Mutations in a minibinder against a GNAT family acetyltransferase

The target, a GNAT family acetyltransferase from Lactobacillaceae: MTAKVKVIEATANSDFDAIRQVYYVTWQDAYHGLISDDFLAHLSPASWHPERRWQDTLLAVDDKDKIVGVCSFGPARLPDFNGWGELYSIYVLPQFQHTGVGAVMMTRALQRLHEKLDQFYIRVLDNNVSAQKFYQHFGFSVTDQIMEDTTKFGTIRERVMVKQDP

The starting design, a helical minibinder of 89 residues: MAASIKRYFGEFTLEEIAEMFRKAAEDPEEYDKFVLDLPGFFGSRKYLAKHYLTEEERERAKEENGGDEEKTKRELFRLIAEKIEKELQ

Predicted complex (target, then binder):
């Protein structure tokens, strides 16, 4: 590992503007070519509300305490998965990608979820092969469940992936 | 219903969720903007209608709007808002 990063829990006093910036920057970078340019152009850091979800949020911080990653998780939001855990999102700033930061956050999030639950799912863009391979590495399996919405900026198609840890 | 939809939109109050669906009934793109504020990817409007409206309600909305996809979509959003608002009483 070339960069020293630690994973901490968010608090009510975390720098939520910095967290919004992580979401915004990673969306512009990660979803270019996967989501339409018009959709991405409608986003701003204000599109995210991390202060409303800090209680189940992990932050990756560098050696200067700059927030460089975010992972949100918690109880299942989809009715079909009531009683399951869900990985809501995991994002790492581009310069820290492929350095192991995402894996550290994922491991910690799964440990936290596994304290209470043993079944987990995540929604991922169906065309995001890279993210799907990442989740498969952590034991998630692709399912045939698809969620699709058509917006004026294009169609967004998500696939459900599941992990069951007896 | 209220607990389930509250879990789906967990960072929002039931009042905020009802308002979102009311705005979406007037302009479906308002729903897209509101859902963009979620850390996960979007709630499928078809998925939400399937789980929070009966098959009869969905089919009636489609028939009453002559199969018009946009008019049907707005009616489905209005029906969801009404159900949430009844539970807030």
């Amino acid at each position: 590992m070339t960069a020293k990063v630690k994973v901490i829990e968010a608090t009510a006093n975390s720098d939520f503007d910095a967290i919004r910036q992580v979401y915004y920057v990673t969306w512009q970078d990660a979803y270019h070519g996967l989501i339409s340019d018009d959709f991405l152009a409608h986003l701003s850091p204000a599109s995210w509300h991390p202060e409303r979800r800090w209680q189940d949020t992990l932050l990756a911080v560098d050696d200067k305490d700059k927030i460089v990653g975010v992972c949100s998780f918690g109880p299942a939001r989809l009715p079909d998965f009531n009683g399951w855990g869900e990985l809501y999102s995991i994002y790492v700033l581009p310069q820290f990608q492929h350095t192991g930061v995402g894996a550290v956050m994922m491991t910690r999030a799964l440990q936290r979820l596994h304290e209470k639950l043993d079944q987990f799912y995540i929604r991922v863009l169906d065309n995001n092969v890279s993210a799907q391979k990442f989740y498969q590495h952590f034991g998630f399996s692709v399912t045939d469940q698809i969620m699709e919405d058509t917006t004026k900026f294009g169609t967004i198609r998500e696939r459900v992936m599941v992990k069951q840890d007896p | 219903m209220a607990a389930s939809i509250k879990r789906y939109f967990g960072e929002f109050t039931l009042e905020e969720i009802a308002e979102m669906f009311r705005k979406a009934a007037e302009d479906p793109e308002e729903y897209d903007k509101f859902v963009l504020d979620l850390p996960g990817f979007f709630g499928s409007r078809k998925y939400l209608a399937k789980h929070y409206l009966t098959e009869e309600e969905r089919e009636r909305a489609k028939e009453e709007n002559g199969g018009d996809e946009e008019k049907t979509k707005r009616e489905l959003f209005r029906l969801i808002a009404e159900k949430i608002e009844k539970e807030l009483q």

The site on the target spans helices bearing Phe39, Arg52 and Arg53, a loop running from Ala76 to Asn82, and strands bearing Arg123, Met147 to Thr151, and Ile156. It thus mixes nonpolar surface with charges of both signs. All structures and outcomes described here are computed from predicted models of the interface, and none is measured. Each candidate is made from, and compared with, the parent, meaning the best design up to that point.

1. The first candidate has threonine in place of Ser44, glutamine in place of Arg45 and lysine in place of Tyr47. In the parent, Ser44 grazes target Met147 and Glu148, Arg45 forms a salt bridge with target Asp149, and Tyr47 lies against target Leu78, Pro79 and Met147 while hydrogen bonding to Asp80. The candidate ranks lower. It has no reliable pose, and although losing the charge pair or the ring could be responsible, their effects cannot be separated.

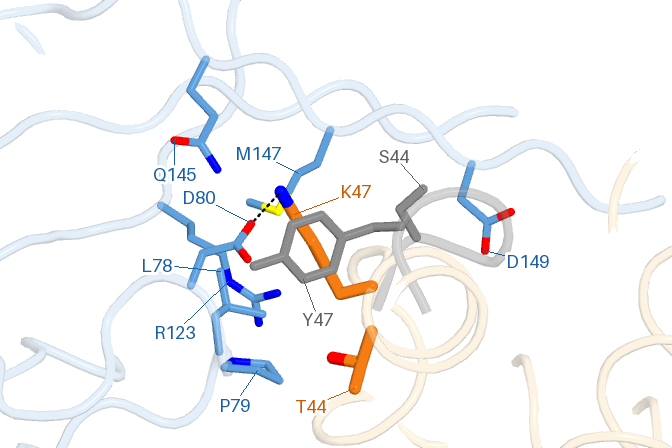
Lysine in place of Tyr47 and threonine in place of Ser44, with old side chains in gray, new ones in orange, and target residues, including Pro79, Asp80 and Met147, in blue. Throughout, dashed lines are the polar contacts of just the one model drawn; the description keeps to bonds found in a majority of the models.

2. Lysine is tried in place of Ala3, a first-helix residue with no consistent target contact. Predicted binding is essentially unchanged, and the parent stays. The lysine finds no steady partner either, which probably explains why its length and charge are tolerated.

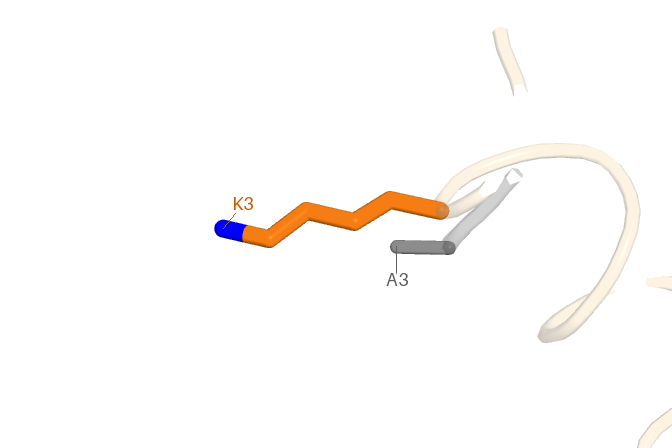
Lysine in place of Ala3, with no target residue near enough to be drawn.

3. This candidate combines tryptophan in place of Glu16, valine in place of Asp37 and asparagine in place of Ser44. Glu16 pairs with target Arg52, while Asp37 brushes target Ser47 and His49, and Ser44 brushes target Met147 and Glu148. Computed binding goes down sharply. The binder cannot be placed with confidence, so the missing salt bridge is only one possible cause.

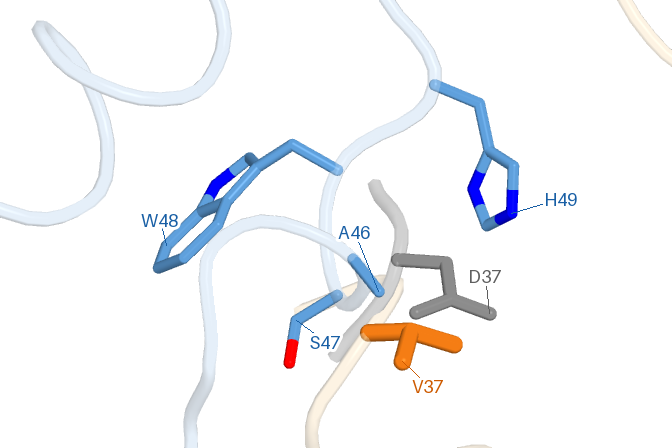
Valine in place of Asp37, beside target Ala46, Ser47, Trp48 and His49.

4. The only mutation is leucine in place of Tyr47, whose ring rests on target Leu78, Pro79, Asp80 and Met147. The candidate scores below the parent. Leucine keeps the nonpolar contacts but loses the hydrogen bonds to the side chain and backbone of target Asp80, and binder His51 also loses its bond to that aspartate. New packing by binder Tyr8 and Asp32 does not compensate, suggesting that this patch favors a hydrogen bonding group as well as nonpolar bulk.

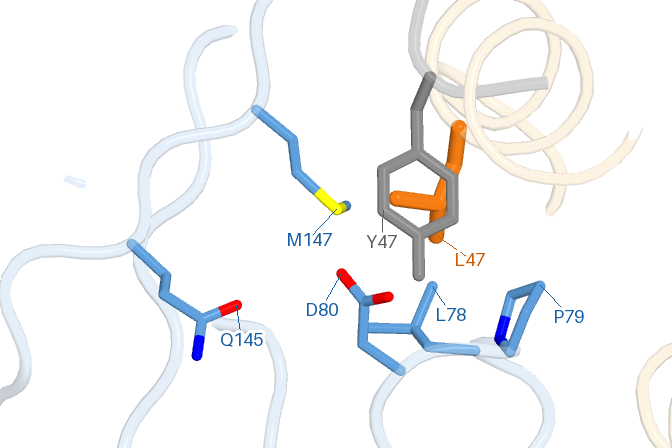
Leucine in place of Tyr47, with target Leu78, Pro79, Asp80 and Met147.

5. Next come tryptophan in place of Ser4, threonine in place of Pro39 and lysine in place of Ser44. Ser4 lightly touches target Arg77 and Pro79, Pro39 has no persistent contact, and Ser44 skims target Met147 and Glu148. Predicted binding is greatly reduced. No dependable pose emerges, and the sparse original contacts do not explain so large a loss.

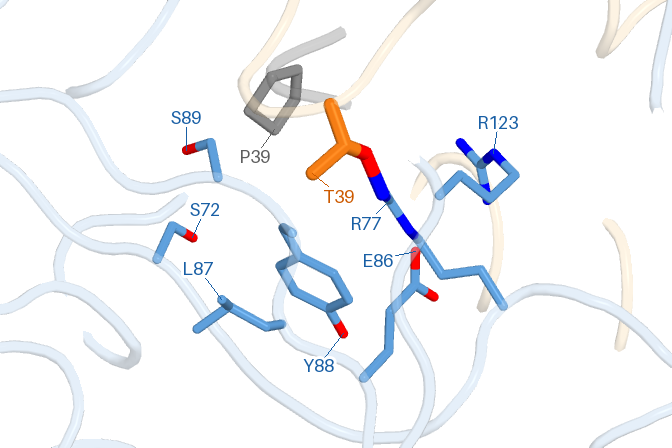
Threonine in place of Pro39, with target residues including Arg77, Tyr88 and Arg123.

6. Three acidic residues change, with tyrosine in place of Glu16, aspartate in place of Glu29 and asparagine in place of Asp32. Glu16 forms the salt bridge to target Arg52, Glu29 just reaches target Lys152, and Asp32 rests on target Thr151. This candidate ranks lower, and its placement is uncertain. Removing negative charge near basic target residues may contribute, though no single mutation can be blamed.

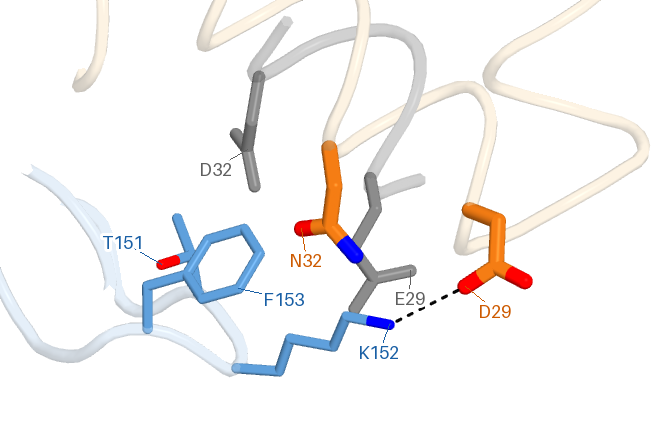
Asparagine in place of Asp32 and aspartate in place of Glu29, near target Thr151, Lys152 and Phe153.

7. Glycine stands in place of Glu29, a third-helix residue in marginal contact with target Lys152. Computed binding goes down, and the model settles on no trustworthy pose. Glycine may loosen the helix, or the lost carboxylate may have supplied a weak attraction to the lysine.

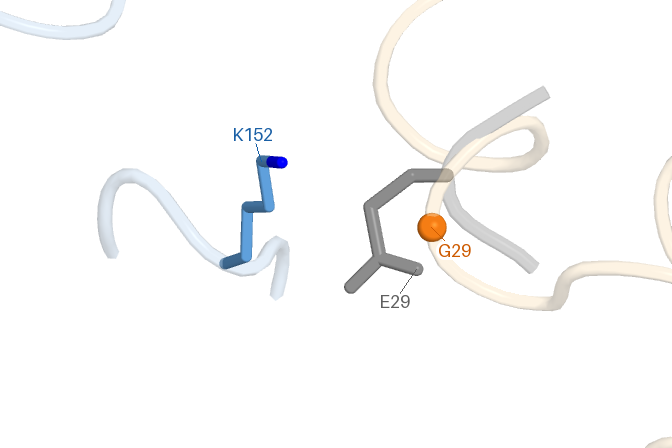
Glycine in place of Glu29, laid onto the parent's pose beside target Lys152.

8. This candidate carries lysine in place of His51, which in the fourth helix contacts target Pro79 and hydrogen bonds to Asp80. It scores below the parent and gives no reliable contacts to inspect. Lysine could in principle pair with the aspartate, but a compact ring may suit this loop better than a long, flexible chain.

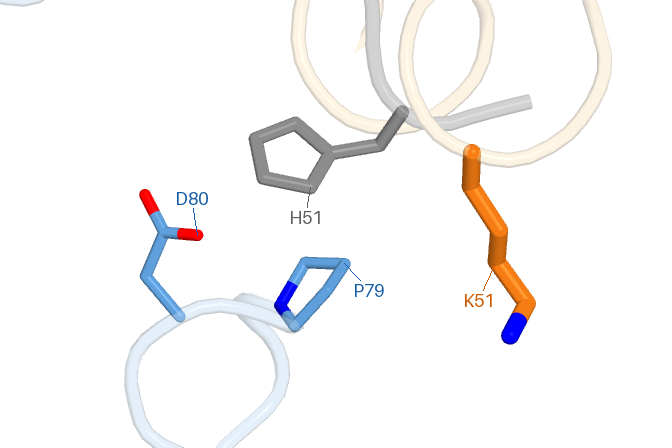
Lysine in place of His51, next to target Pro79 and Asp80.

9. Histidine is introduced in place of Gly40, at the end of the third helix, where the glycine only grazes target Arg77 and Arg123. Predicted binding is greatly improved, and the candidate becomes the parent. The backbone of His40 hydrogen bonds to target Arg123. Binder Phe12 gains packing on target His49 and binder Arg45 on target Asp149, although binder His51 loses its bond to target Asp80. Histidine may fill vacant space and steady a backbone that glycine leaves flexible.

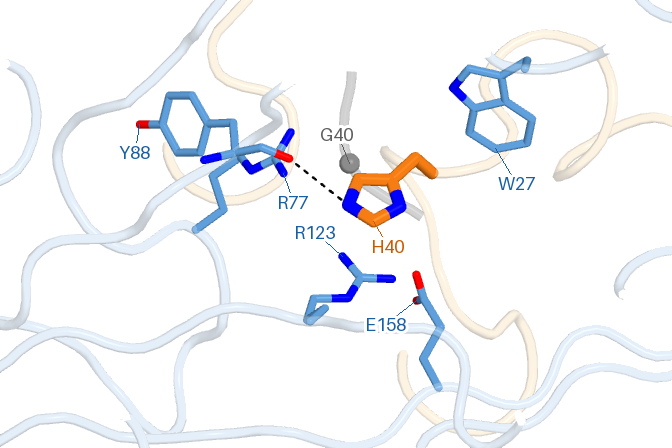
Histidine in place of Gly40, among target Trp27, Arg77, Tyr88, Arg123 and Glu158.

10. The mutations are serine in place of Phe12, threonine in place of Arg45 and isoleucine in place of Tyr52. Phe12 lies against target His49 and Arg52, Arg45 bonds to target Asp149 and the backbone of Thr150, and binder Tyr52 skims target Pro79. The result ranks lower. Ser12 and Thr45 retain only faint contact, Ile52 has no steady partner, and binder Glu11 loses its salt bridge to target Arg53. The shorter side chains probably cannot span the same gaps, but their individual costs are unresolved.

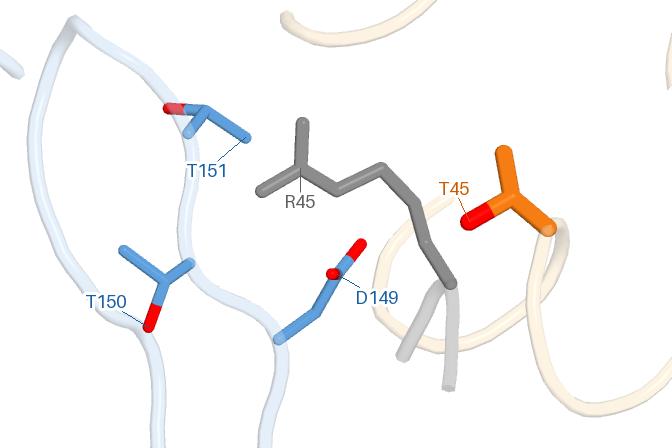
Threonine in place of Arg45, facing target Asp149, Thr150 and Thr151.

11. Alanine is put in place of Pro39, which in the current parent packs against target Trp27, Leu43 and Ser47. Predicted binding is reduced. Ala39 makes no lasting contact, and binder Phe12, Phe41 and Arg45 lose packing on target His49, Arg77 and Asp149, respectively. With these neighbors, the proline ring seems to help seat the end of the helix.

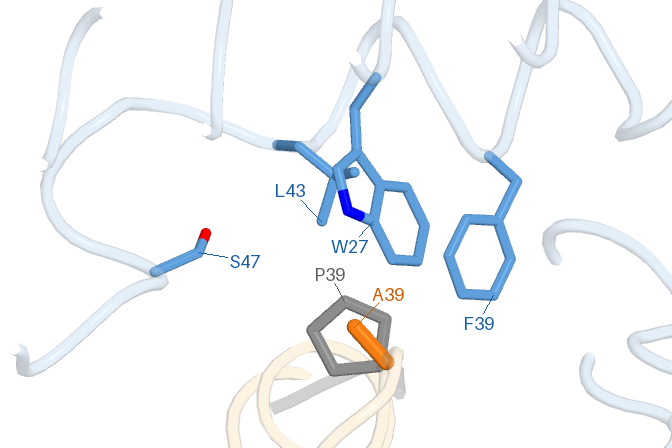
Alanine in place of Pro39, with target Trp27, Phe39, Leu43 and Ser47.

12. The first helix receives serine in place of Arg7, which hydrogen bonds to target Asn82. The candidate scores far below the parent. Ser7 merely brushes target Pro75, and binder Arg45 loses hydrogen bonds to target Asp149 and Thr150, despite some new packing by the third helix. The long reach of arginine may help orient the whole binder.

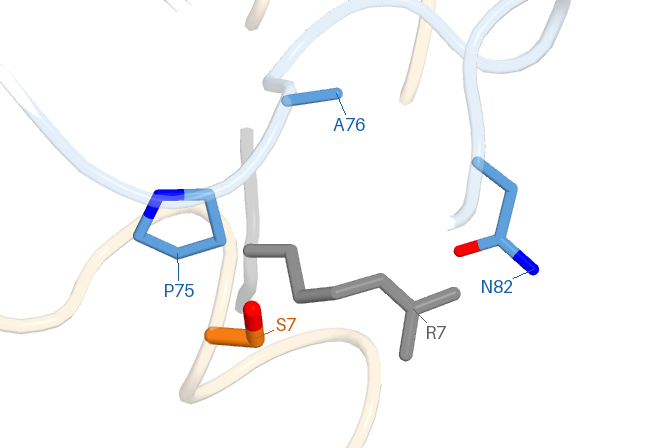
Serine in place of Arg7, near target Pro75, Ala76 and Asn82.

13. Here glutamine appears in place of Glu16, the second-helix partner of target Arg52. Computed binding goes down steeply. Gln16 hardly touches the arginine, and binder Phe41 loses its packing on target Arg77, although binder Tyr8 gains a hydrogen bond to target Arg123. Because glutamine is similar in size but neutral, charge is the likely requirement, consistent with the candidates carrying tryptophan or tyrosine here.

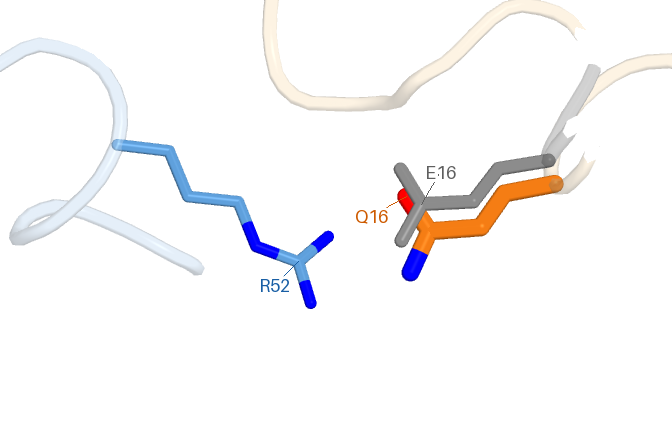
Glutamine in place of Glu16, opposite target Arg52.

14. Methionine is tried in place of His40, whose backbone hydrogen bonds to target Arg123. The candidate ranks lower. That bond disappears, and Met40 sits only loosely among target Trp27, Trp48, Arg53, Arg77 and Arg123. Since neither glycine nor methionine matches histidine, the shape or polarity of the ring probably matters more than bulk alone.

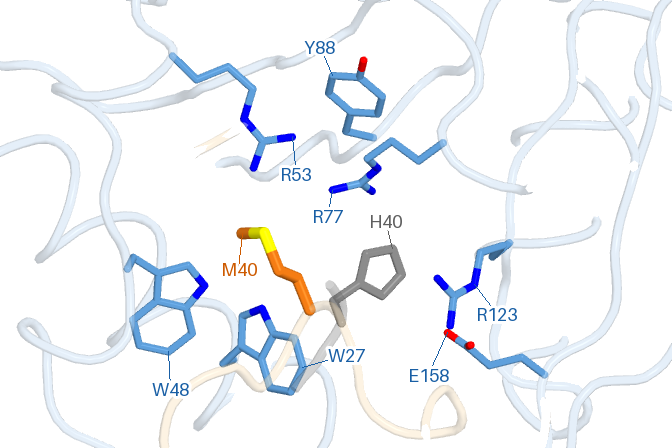
Methionine in place of His40, with target residues including Trp27, Trp48, Arg77 and Arg123.

15. This candidate has lysine in place of Glu19, alanine in place of Pro39 and glycine in place of Phe41. Glu19 has no regular target contact, Pro39 rests on target Trp27, Leu43 and Ser47, and Phe41 lies against target Arg77. It scores above the parent, and all three mutations are carried forward. Lys19 remains without a partner, while Ala39 now packs against target Phe39 and Ile156, the Gly41 backbone bonds to target Arg123, and binder His40 meets target Phe39 and Leu43. As alanine alone is unfavorable, glycine may let the loop settle differently, but its contribution is not isolated.

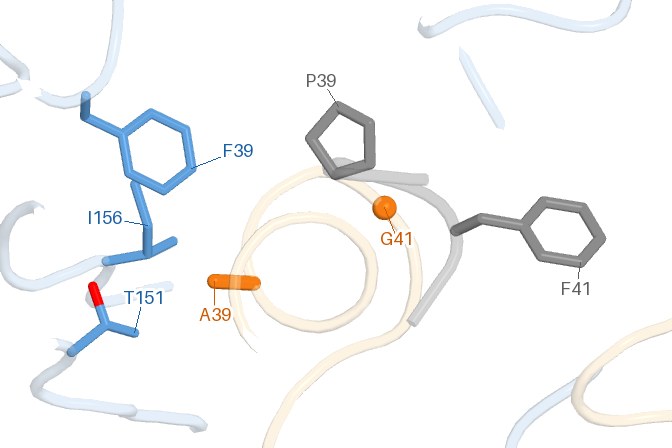
Alanine in place of Pro39 and glycine in place of Phe41, with the old binder laid onto the new pose beside target Phe39, Thr151 and Ile156.

16. Tyrosine is set in place of Lys73, a sixth-helix residue without steady target contact. Computed binding goes up, and the mutation is kept. Tyr73 makes no steady contact either, so the interface contacts do not explain the gain.

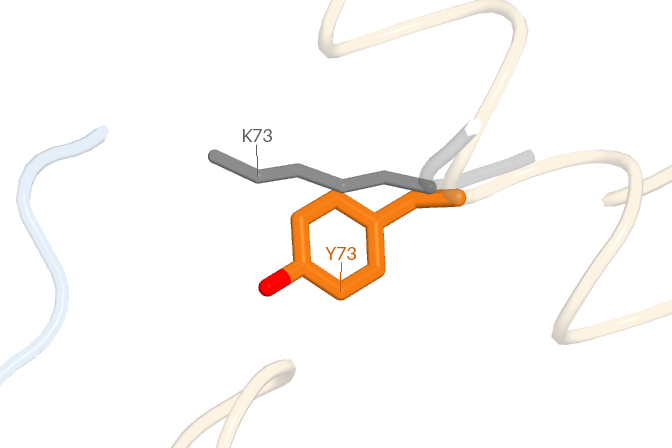
Tyrosine in place of Lys73, with no target residue close enough to be shown.

The best design overall is candidate 16, which differs from the start by Lys19, Ala39, His40, Gly41 and Tyr73. It ranks far higher than the starting design, and its interface is predicted with confidence.

Its sequence: MAASIKRYFGEFTLEEIAKMFRKAAEDPEEYDKFVLDLAHGFGSRKYLAKHYLTEEERERAKEENGGDEEKTYRELFRLIAEKIEKELQ

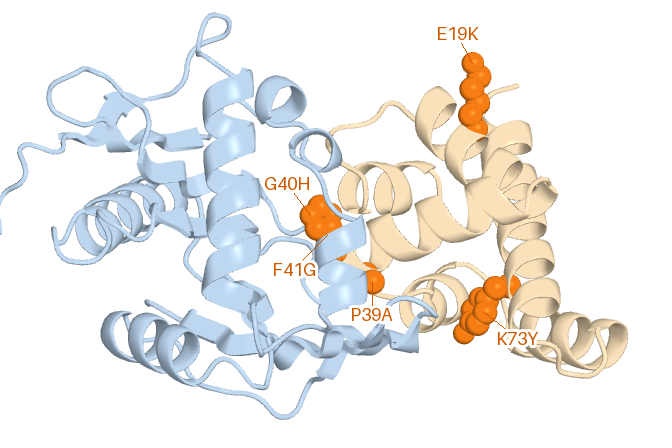
The whole final complex, with the target in pale blue, the binder in pale orange, and side chains that differ from the start as orange spheres.

Against this target, the predictions favor polar side chains matched to their partners in reach and charge. The clearest cases are binder Arg7, reaching target Asn82, and binder Glu16, pairing with target Arg52. Binder Glu11 and Arg45 add salt bridges to target Arg53 and Asp149, though neither is tested alone. Against the target loop around Pro79 and Asp80, the preference is for polar rings, supplied by binder Tyr47 and His51.

At the end of the third helix, the predictions favor histidine at binder position 40. In the final model it packs among target Trp27, Phe39, Leu43, Ser47 and Trp48, and hydrogen bonds to Trp48. Nearby, the binder's nonpolar Leu36 and Ala39 cover target Phe39, its Asp32 pairs with target Lys152, and its Gly41 backbone bonds to target Arg123. Alanine at position 39 is favored only in the combination that includes Gly41.

The mutations to avoid, on these predictions, are those that shorten Arg7, neutralize Glu16, put glycine in place of Glu29, or exchange the rings at binder positions 40, 47 and 51 for nonaromatic side chains.